A binder for this bacterial helix-turn-helix protein has to solve a mixed chemical problem. The site spans helices and a connecting loop, where phenylalanine, leucine and isoleucine side chains lie among glutamates, arginines and a lysine. Covering the greasy parts means pushing water away from their charged and polar neighbors, which may then need new partners.

The target sequence is: MPSTNANKIERSELFNTLFSEAEERNEFHAAGVKIEIAEQIFRMMEKRNMTQADLARKLGKNRAYVSKILKGNTNFTIETLVLIARSLEAEWDFQLVTSC

The starting binder is a nanobody: QVQLVESGGALVQPGGSLRLSCAASGFTSDDYLMRWYRQAPGKEREWVAGMYVPNGLTSYEDSVKGRFTISRDDARNTVYLQMNSLKPEDTAVYYCNVDSDDDYWGQGTQVTVSS

Computed backbone of the complex, before any changes:
Amino acid sequence: MPSTNANKIERSELFNTLFSEAEERNEFHAAGVKIEIAEQIFRMMEKRNMTQADLARKLGKNRAYVSKILKGNTNFTIETLVLIARSLEAEWDFQLVTSC
Amino acid sequence: QVQLVESGGALVQPGGSLRLSCAASGFTSDDYLMRWYRQAPGKEREWVAGMYVPNGLTSYEDSVKGRFTISRDDARNTVYLQMNSLKPEDTAVYYCNVDSDDDYWGQGTQVTVSS
Repeated sequence: MPSTNANKIERSELFNTLFSEAEERNEFHAAGVKIEIAEQIFRMMEKRNMTQADLARKLGKNRAYVSKILKGNTNFTIETLVLIARSLEAEWDFQLVTSC
Repeated sequence: QVQLVESGGALVQPGGSLRLSCAASGFTSDDYLMRWYRQAPGKEREWVAGMYVPNGLTSYEDSVKGRFTISRDDARNTVYLQMNSLKPEDTAVYYCNVDSDDDYWGQGTQVTVSS
């Protein structure tokens, strides 16, 4: 009887559904972090009285690159985050905290 | 051609309020950063507030935070600076600046806070 195969197929489909829902939650949280990073970059840039062109020059990039950063959709490498902070005469302070 | 026109500057008493406007025209997109600067007599021009127009991120100079609010209307071609609890040290010519493909500046509007 293929009831074992039907159960295996049904469990595999449930797993794929749960995995897809977990991926969507992760993407939602990642989007929040990207926006927070963009907001902090923007605020530091303004505090330093820098134009988009000024920051672009310090990064060795063009103004469009800085505009992309400020849109809040960029998934940065750690090296890029460090370069941005140094260009702003700043440092990132990362802390892992307990979820509420 | 991008053009910026500030308005709303006036003489007000300390503690008063003003709303400045910056009307922008000639843009082909709304992908720009709008700023307010001010320059008091004998001083260098200083940044006051900024907005990244596409997503509405805002930032303020420390001395105006909580008193000034930058905002944009739904048409997205006019940015405002609401100035509350005005102090004599807020007296300056206020300039609108757009940071996009190039830098654009308005001609300024005079704000005077005096008894």

Residues are numbered sequentially along each chain, without an antibody numbering scheme. All structures and outcomes here are computed predictions, and none has been tested in the lab. Each variant is built on the best design so far, the parent, and replaces it only by ranking higher.

The first variant makes the substitution Asp102→Tyr in the nanobody's CDR3 loop, where the aspartate has no steady contact with the target. The change is predicted to be neutral, and the parent stays. The tyrosine finds no lasting partner either, so its ring probably has nothing to contribute from here.

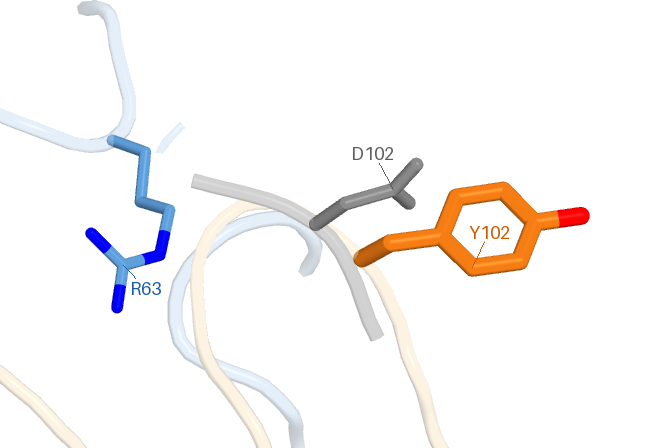
Asp102→Tyr is shown with target Arg63, with the old side chain in gray, the new one in orange and target residues in blue. Only one of the repeated predictions is pictured each time, with dashes for its possible hydrogen bonds; the text goes by what most predictions agree on, which may be fewer bonds.

In CDR1, Asp31→Gln replaces a residue that hydrogen-bonds to target Ser67 and forms a salt bridge with target Lys71. This variant ranks far lower, and its position on the target cannot be predicted with confidence. Glutamine is both longer and uncharged, and either difference could upset those interactions.

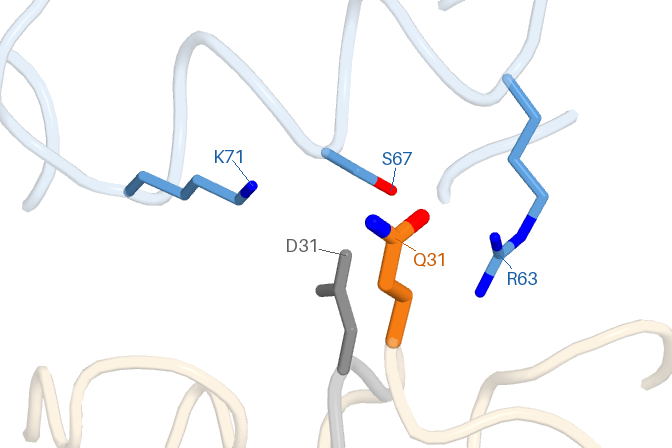
Asp31→Gln is shown with target Arg63, Ser67 and Lys71.

Asp31→Lys comes paired with Asp103→Leu, which alters a CDR3 residue that only grazes target Thr51. Together they are predicted to diminish binding sharply, again with no reliable pose. A lysine facing target Lys71 would plausibly be repelled, though the effects of the two substitutions cannot be separated.

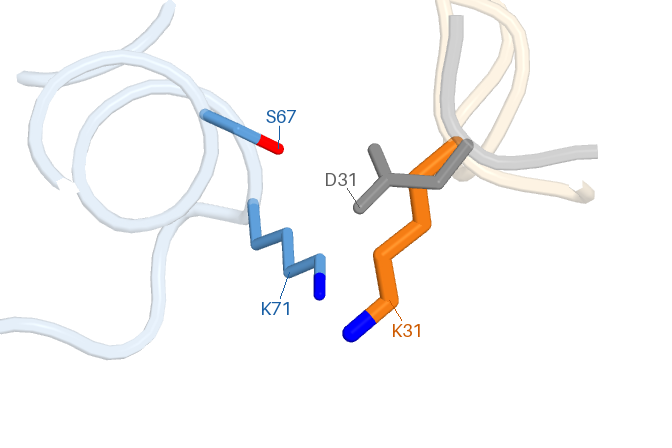
Asp31→Lys is shown with target Ser67 and Lys71, with the variant overlaid on the parent's pose.

Asp31→Glu keeps the negative charge that pairs with target Lys71 and lengthens the side chain by one carbon. It too ranks far lower and leaves the pose uncertain. Charge alone is evidently not enough: aspartate's short reach may be what lets it meet target Ser67 and Lys71 together.

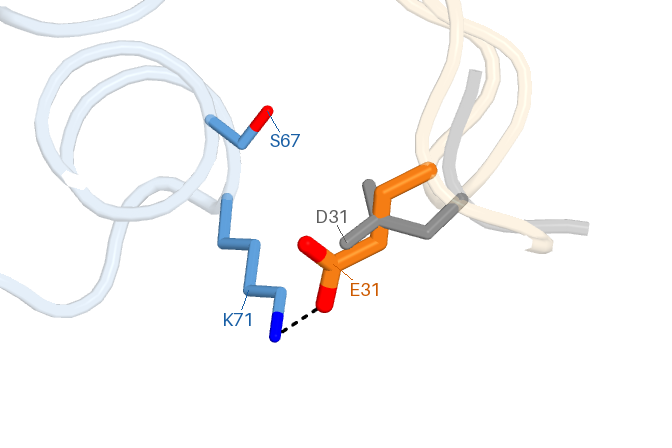
Asp31→Glu is shown with target Ser67 and Lys71.

In CDR2, Tyr52→Phe removes the hydroxyl from a ring that packs against target Phe42, Leu70 and Lys71. The tyrosine also hydrogen-bonds to the side chain and backbone of target Ser67. The substitution is predicted to be beneficial, and this variant becomes the parent.

Phenylalanine keeps the ring's contacts and now simply rests against target Ser67. A partly buried hydroxyl has to give up its bonds to water, and the ones it makes here may not repay that cost.

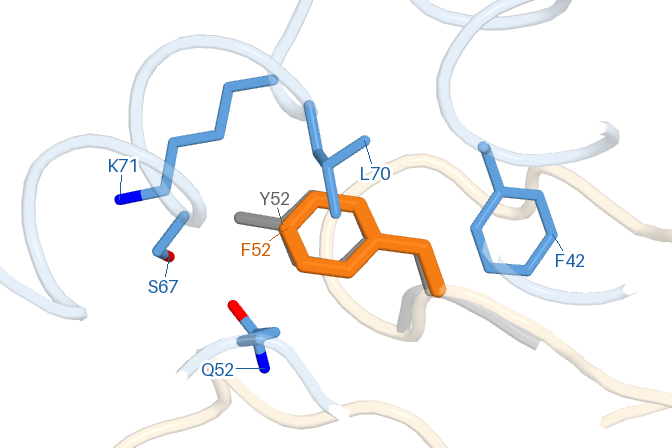
Tyr52→Phe is shown with target Phe42, Gln52, Ser67, Leu70 and Lys71.

Phe52→Ile then swaps that ring, with its contacts to target Phe42, Ser67, Leu70 and Lys71, for a branched aliphatic group. This is expected to hurt badly. Isoleucine still touches target Phe42 and Leu70 but no longer reaches Ser67 or Lys71.

The interface rearranges as well: nanobody Tyr60 and Asp62 engage target Arg43, while nanobody Leu57 leaves target Phe42. A broad, flat ring seems to fill this space in a way that a smaller hydrophobe cannot.

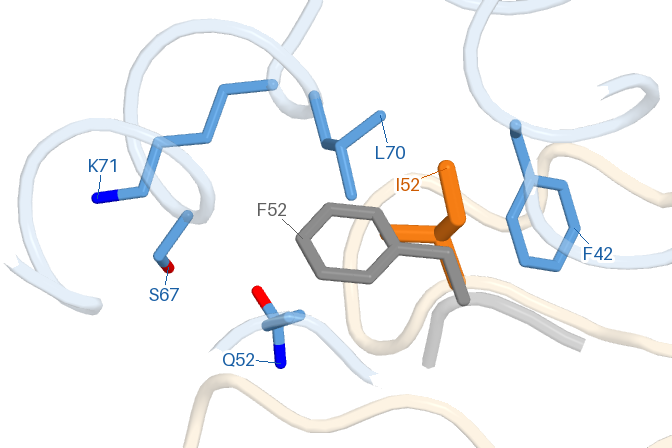
Phe52→Ile is shown with target Phe42, Gln52, Ser67, Leu70 and Lys71.

Further along CDR2, Ser59→Pro changes a small residue lying against target Phe42, Arg43 and Glu46. The variant ranks lower. Proline keeps the first two neighbors and loses Glu46, and new contacts elsewhere, including a salt bridge from nanobody Asp31 to target Arg63, do not compensate. Its rigid ring may distort a stretch of backbone that lies close to the target.

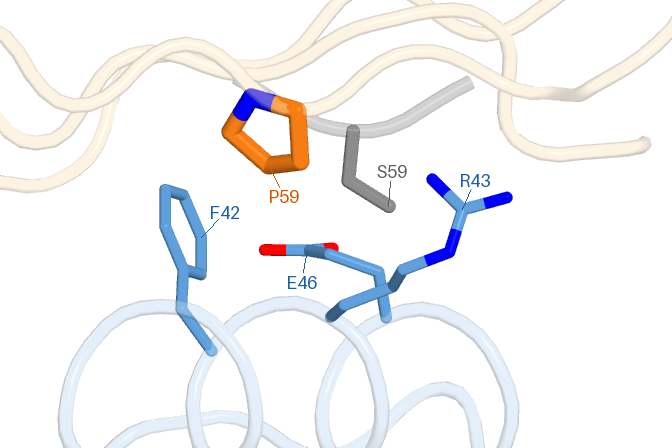
Ser59→Pro is shown with target Phe42, Arg43 and Glu46.

Back in CDR1, Leu33→Glu puts a charge in place of a side chain that packs against target Phe42 and Gln52. The prediction is deleterious. The glutamate still touches target Phe42, but it sits close to the like charge of target Glu46, and repulsion is a likely cost. Nanobody Asp99 also loses its packing and backbone hydrogen bond with target Gln52, although nanobody Asp101 gains a salt bridge to target Arg63.

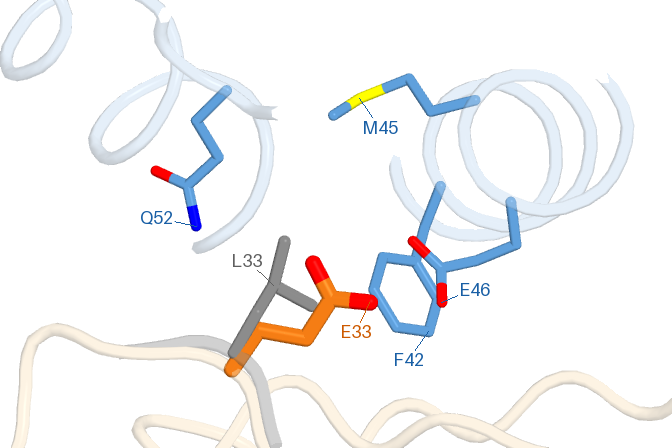
Leu33→Glu is shown with target Phe42, Met45, Glu46 and Gln52.

Leu33→His offers the same neighbors, target Phe42 and Gln52, a polar ring. Predicted binding falls steeply. Histidine touches target Phe42 and Met45 but not Gln52, nanobody Ser59 leaves target Glu46, and the backbone of nanobody Asp99 again loses its bond to target Gln52. The ring's shape and polarity may both be a poor fit.

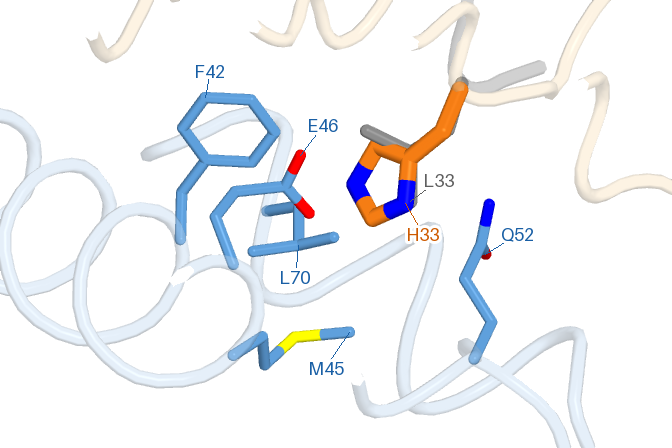
Leu33→His is shown with target Phe42, Met45, Glu46, Gln52 and Leu70.

Leu33→Ile keeps the size and greasiness of the residue against target Phe42 and Gln52, moving only its branch point. This variant ranks higher and takes over as parent. Isoleucine has the same partners as leucine, so the contacts do not explain the gain. Branching next to the backbone may give a snugger fit or a steadier local structure.

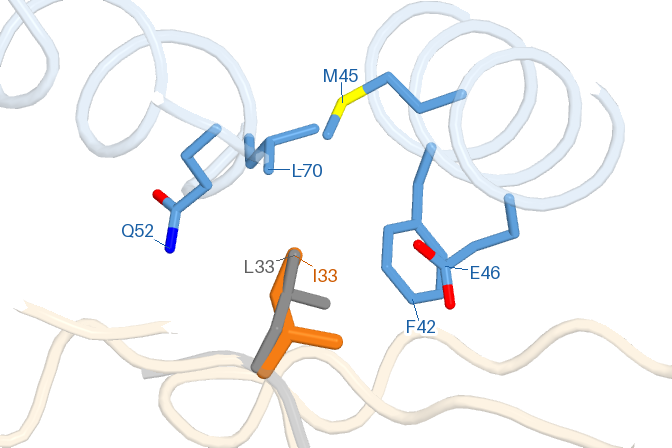
Leu33→Ile is shown with target Phe42, Met45, Glu46, Gln52 and Leu70.

In CDR3, Asp99→Gln alters a residue that packs against target Thr51 and Gln52. Its backbone hydrogen-bonds to Gln52, and its side chain bonds to that residue's backbone. The substitution is expected to hurt.

Glutamine retains the Thr51 contact and the bond to the target backbone, but the rest of the grip on Gln52 goes. Nanobody Tyr37 also loses its hydrogen bond to target Asn49. The longer side chain may nudge the nanobody away from this part of the site.

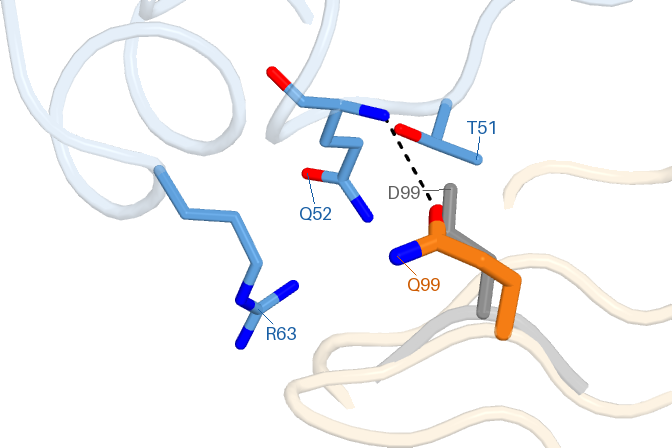
Asp99→Gln is shown with target Thr51, Gln52 and Arg63.

Nearby, Asp101→Glu lengthens a CDR3 side chain that just brushes target Arg63. The ranking hardly moves, and the parent is kept. Glutamate makes the same glancing contact, suggesting that a little extra reach does not secure a salt bridge.

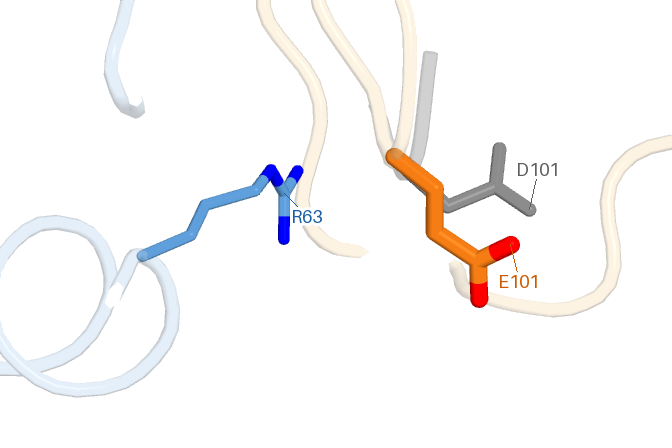
Asp101→Glu is shown with target Arg63.

Ser100→Gly removes the side chain from a CDR3 residue whose backbone hydrogen-bonds to target Arg63. This is predicted to be neutral and is not carried forward. Glycine makes the same bond, which suggests that the serine side chain adds little.

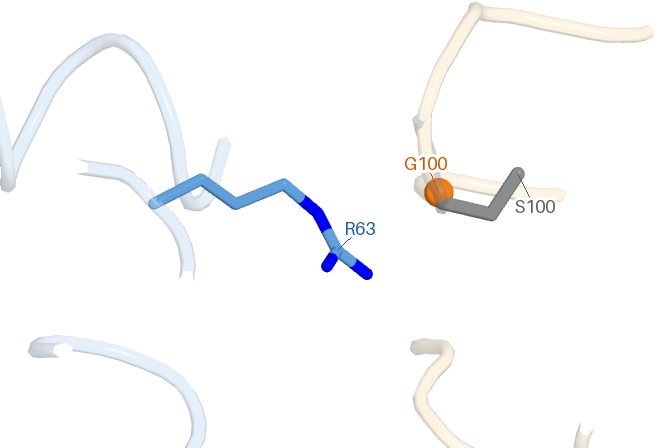
Ser100→Gly is shown with target Arg63.

Another variant combines Arg35→Met in CDR1 with Asn55→Ile in CDR2. The arginine packs against target Glu46, forms a salt bridge with it and hydrogen-bonds to the backbone of target Met50. The asparagine bonds to the backbone of target Leu70 and Lys71.

The pair ranks far lower, and no dependable pose emerges. Neither hydrophobic replacement can reproduce those polar interactions, but the loss cannot be assigned to one or the other.

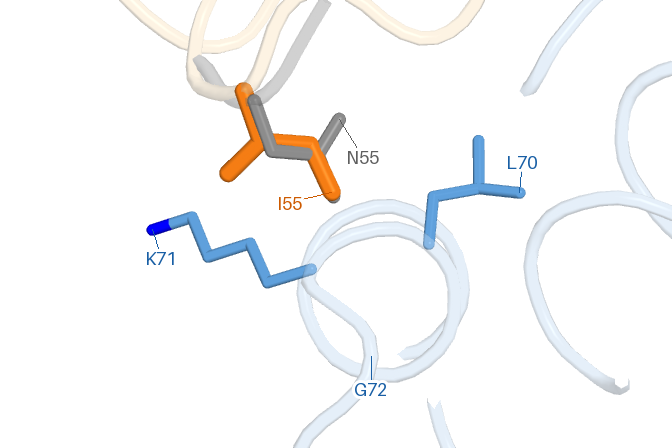
Asn55→Ile is shown with target Leu70, Lys71 and Gly72.

Asn55→Lys changes only the asparagine that bonds to the backbone of target Leu70 and Lys71. It is predicted to diminish binding greatly. The lysine merely lies against target Lys71, without either hydrogen bond. A short amide appears well matched to the backbone at this helix end, whereas lysine is long and brings one positive charge toward another.

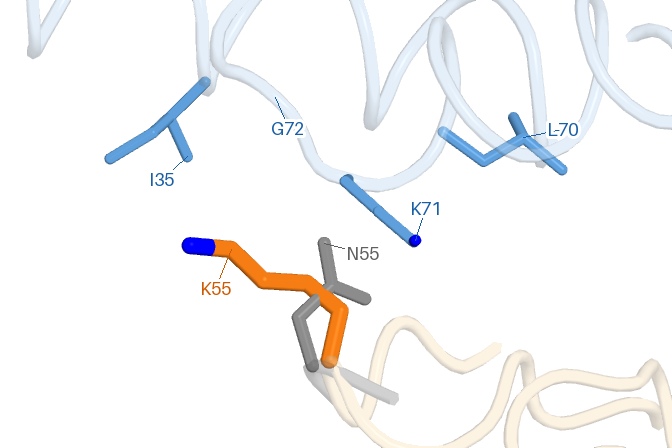
Asn55→Lys is shown with target Ile35, Leu70, Lys71 and Gly72.

Ile33→Ser puts a small, polar side chain where isoleucine packs against target Phe42 and Gln52. The variant ranks below its parent. Serine scarcely reaches either residue, and hydrogen bonds are lost from nanobody Trp47 to target Glu46 and from the nanobody Asp99 backbone to target Gln52. Nonpolar bulk of the right shape at position 33 probably helps seat the surrounding polar contacts.

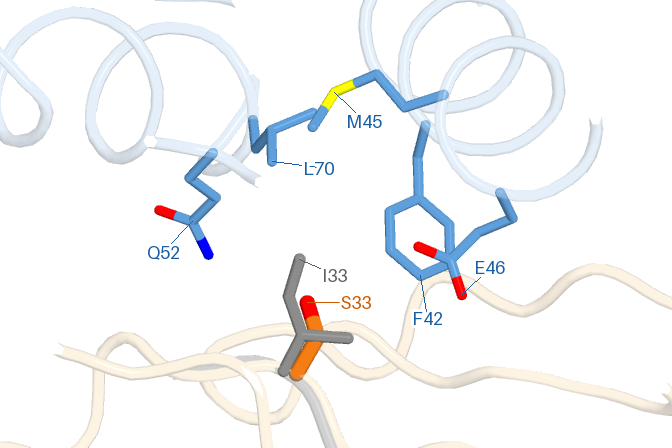
Ile33→Ser is shown with target Phe42, Met45, Glu46, Gln52 and Leu70.

Tyr32→Thr and Leu57→Phe arrive together. The CDR1 tyrosine only skims target Gln52 and Arg63, while the CDR2 leucine packs against target Ala38, Glu39 and Phe42. The combination is predicted to boost binding and becomes the parent.

Threonine remains just as peripheral. Phenylalanine keeps the leucine's partners and extends to target Ile35, though nanobody Asn55 gives up its bond to the backbone of target Lys71. Wider coverage of the helix is a plausible explanation, but neither substitution is tested alone, so the credit belongs to the pair.

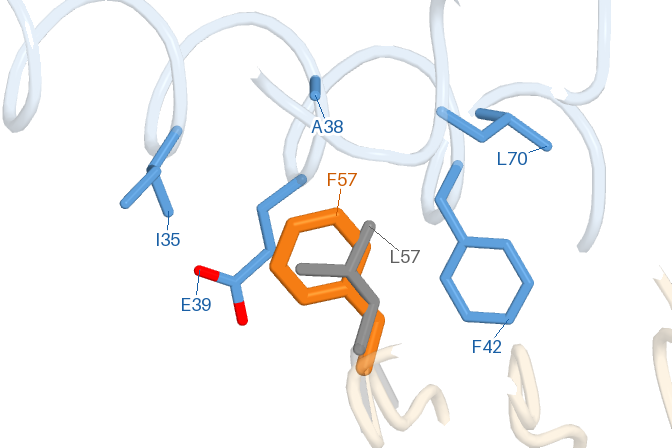
Leu57→Phe is shown with target Ile35, Ala38, Glu39, Phe42 and Leu70.

Ser100→Pro constrains the CDR3 backbone where it hydrogen-bonds to target Arg63. This is predicted to be deleterious. That bond disappears, proline packs against target Thr51 while nanobody Asp99 no longer does, and nanobody Asp101 ends up near the like charge of target Asp54. Since glycine is tolerated here, the likely trouble is a reshaped loop, not the missing hydroxyl.

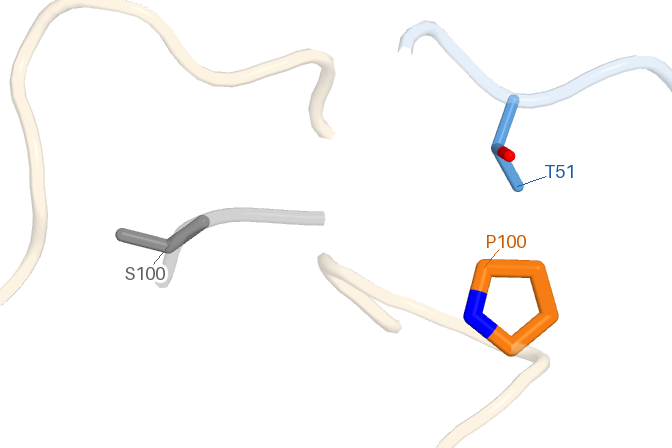
Ser100→Pro is shown with target Thr51, with the parent overlaid on the variant's pose.

Asp101→Glu returns on the current parent, where the aspartate still makes only a faint contact with target Arg63. It ranks about the same and is not adopted. The glutamate stays marginal, and a new hydrogen bond from the nanobody Asp99 backbone to target Arg63 brings no clear predicted benefit.

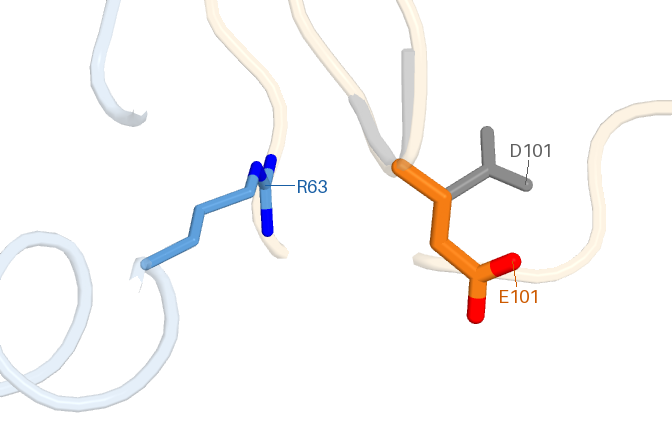
Asp101→Glu on this parent is shown with target Arg63.

The best design overall carries Tyr32→Thr, Leu33→Ile, Tyr52→Phe and Leu57→Phe. It ranks far above the starting nanobody, and its interface is predicted with confidence.

Its sequence is: QVQLVESGGALVQPGGSLRLSCAASGFTSDDTIMRWYRQAPGKEREWVAGMFVPNGFTSYEDSVKGRFTISRDDARNTVYLQMNSLKPEDTAVYYCNVDSDDDYWGQGTQVTVSS

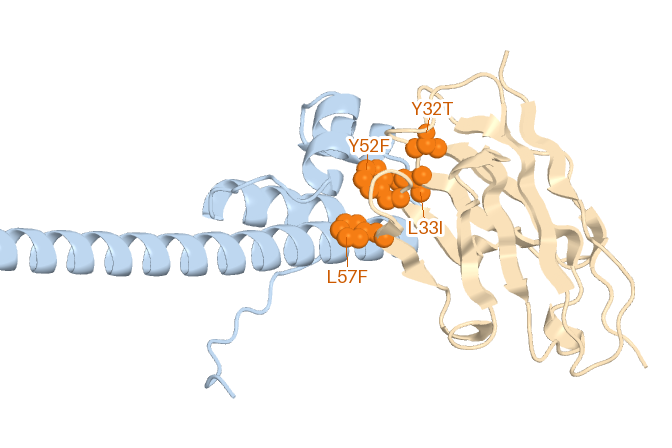
The final complex shows the target in pale blue and the nanobody in pale orange, with side chains that differ from the start as orange spheres.

For this target, the predictions favor a close-fitting nonpolar cover over its Phe42. On the nanobody, that means isoleucine at position 33 and an aromatic ring at 52, preferably phenylalanine, which also reaches target Ser67, Leu70 and Lys71. Phenylalanine at 57 extends the cover to target Ile35, with the caveat that it appears only alongside Thr32.

Around that core, the predictions favor short, precisely placed polar side chains: nanobody Asp31 for target Lys71, Asn55 for the backbone of target Leu70, and Asp99 for target Gln52. Nanobody Arg35 and Trp47 hold target Glu46, and nanobody Tyr37 bonds to target Asn49, though none of these is tested by a single substitution. Nanobody positions 101 and 102 seem indifferent to the changes tried, and position 100 contributes through its backbone.

The changes to avoid in the nanobody are longer side chains at 31, 55 and 99, polar or charged ones at 33, a smaller aliphatic one at 52, and proline at 59 or 100.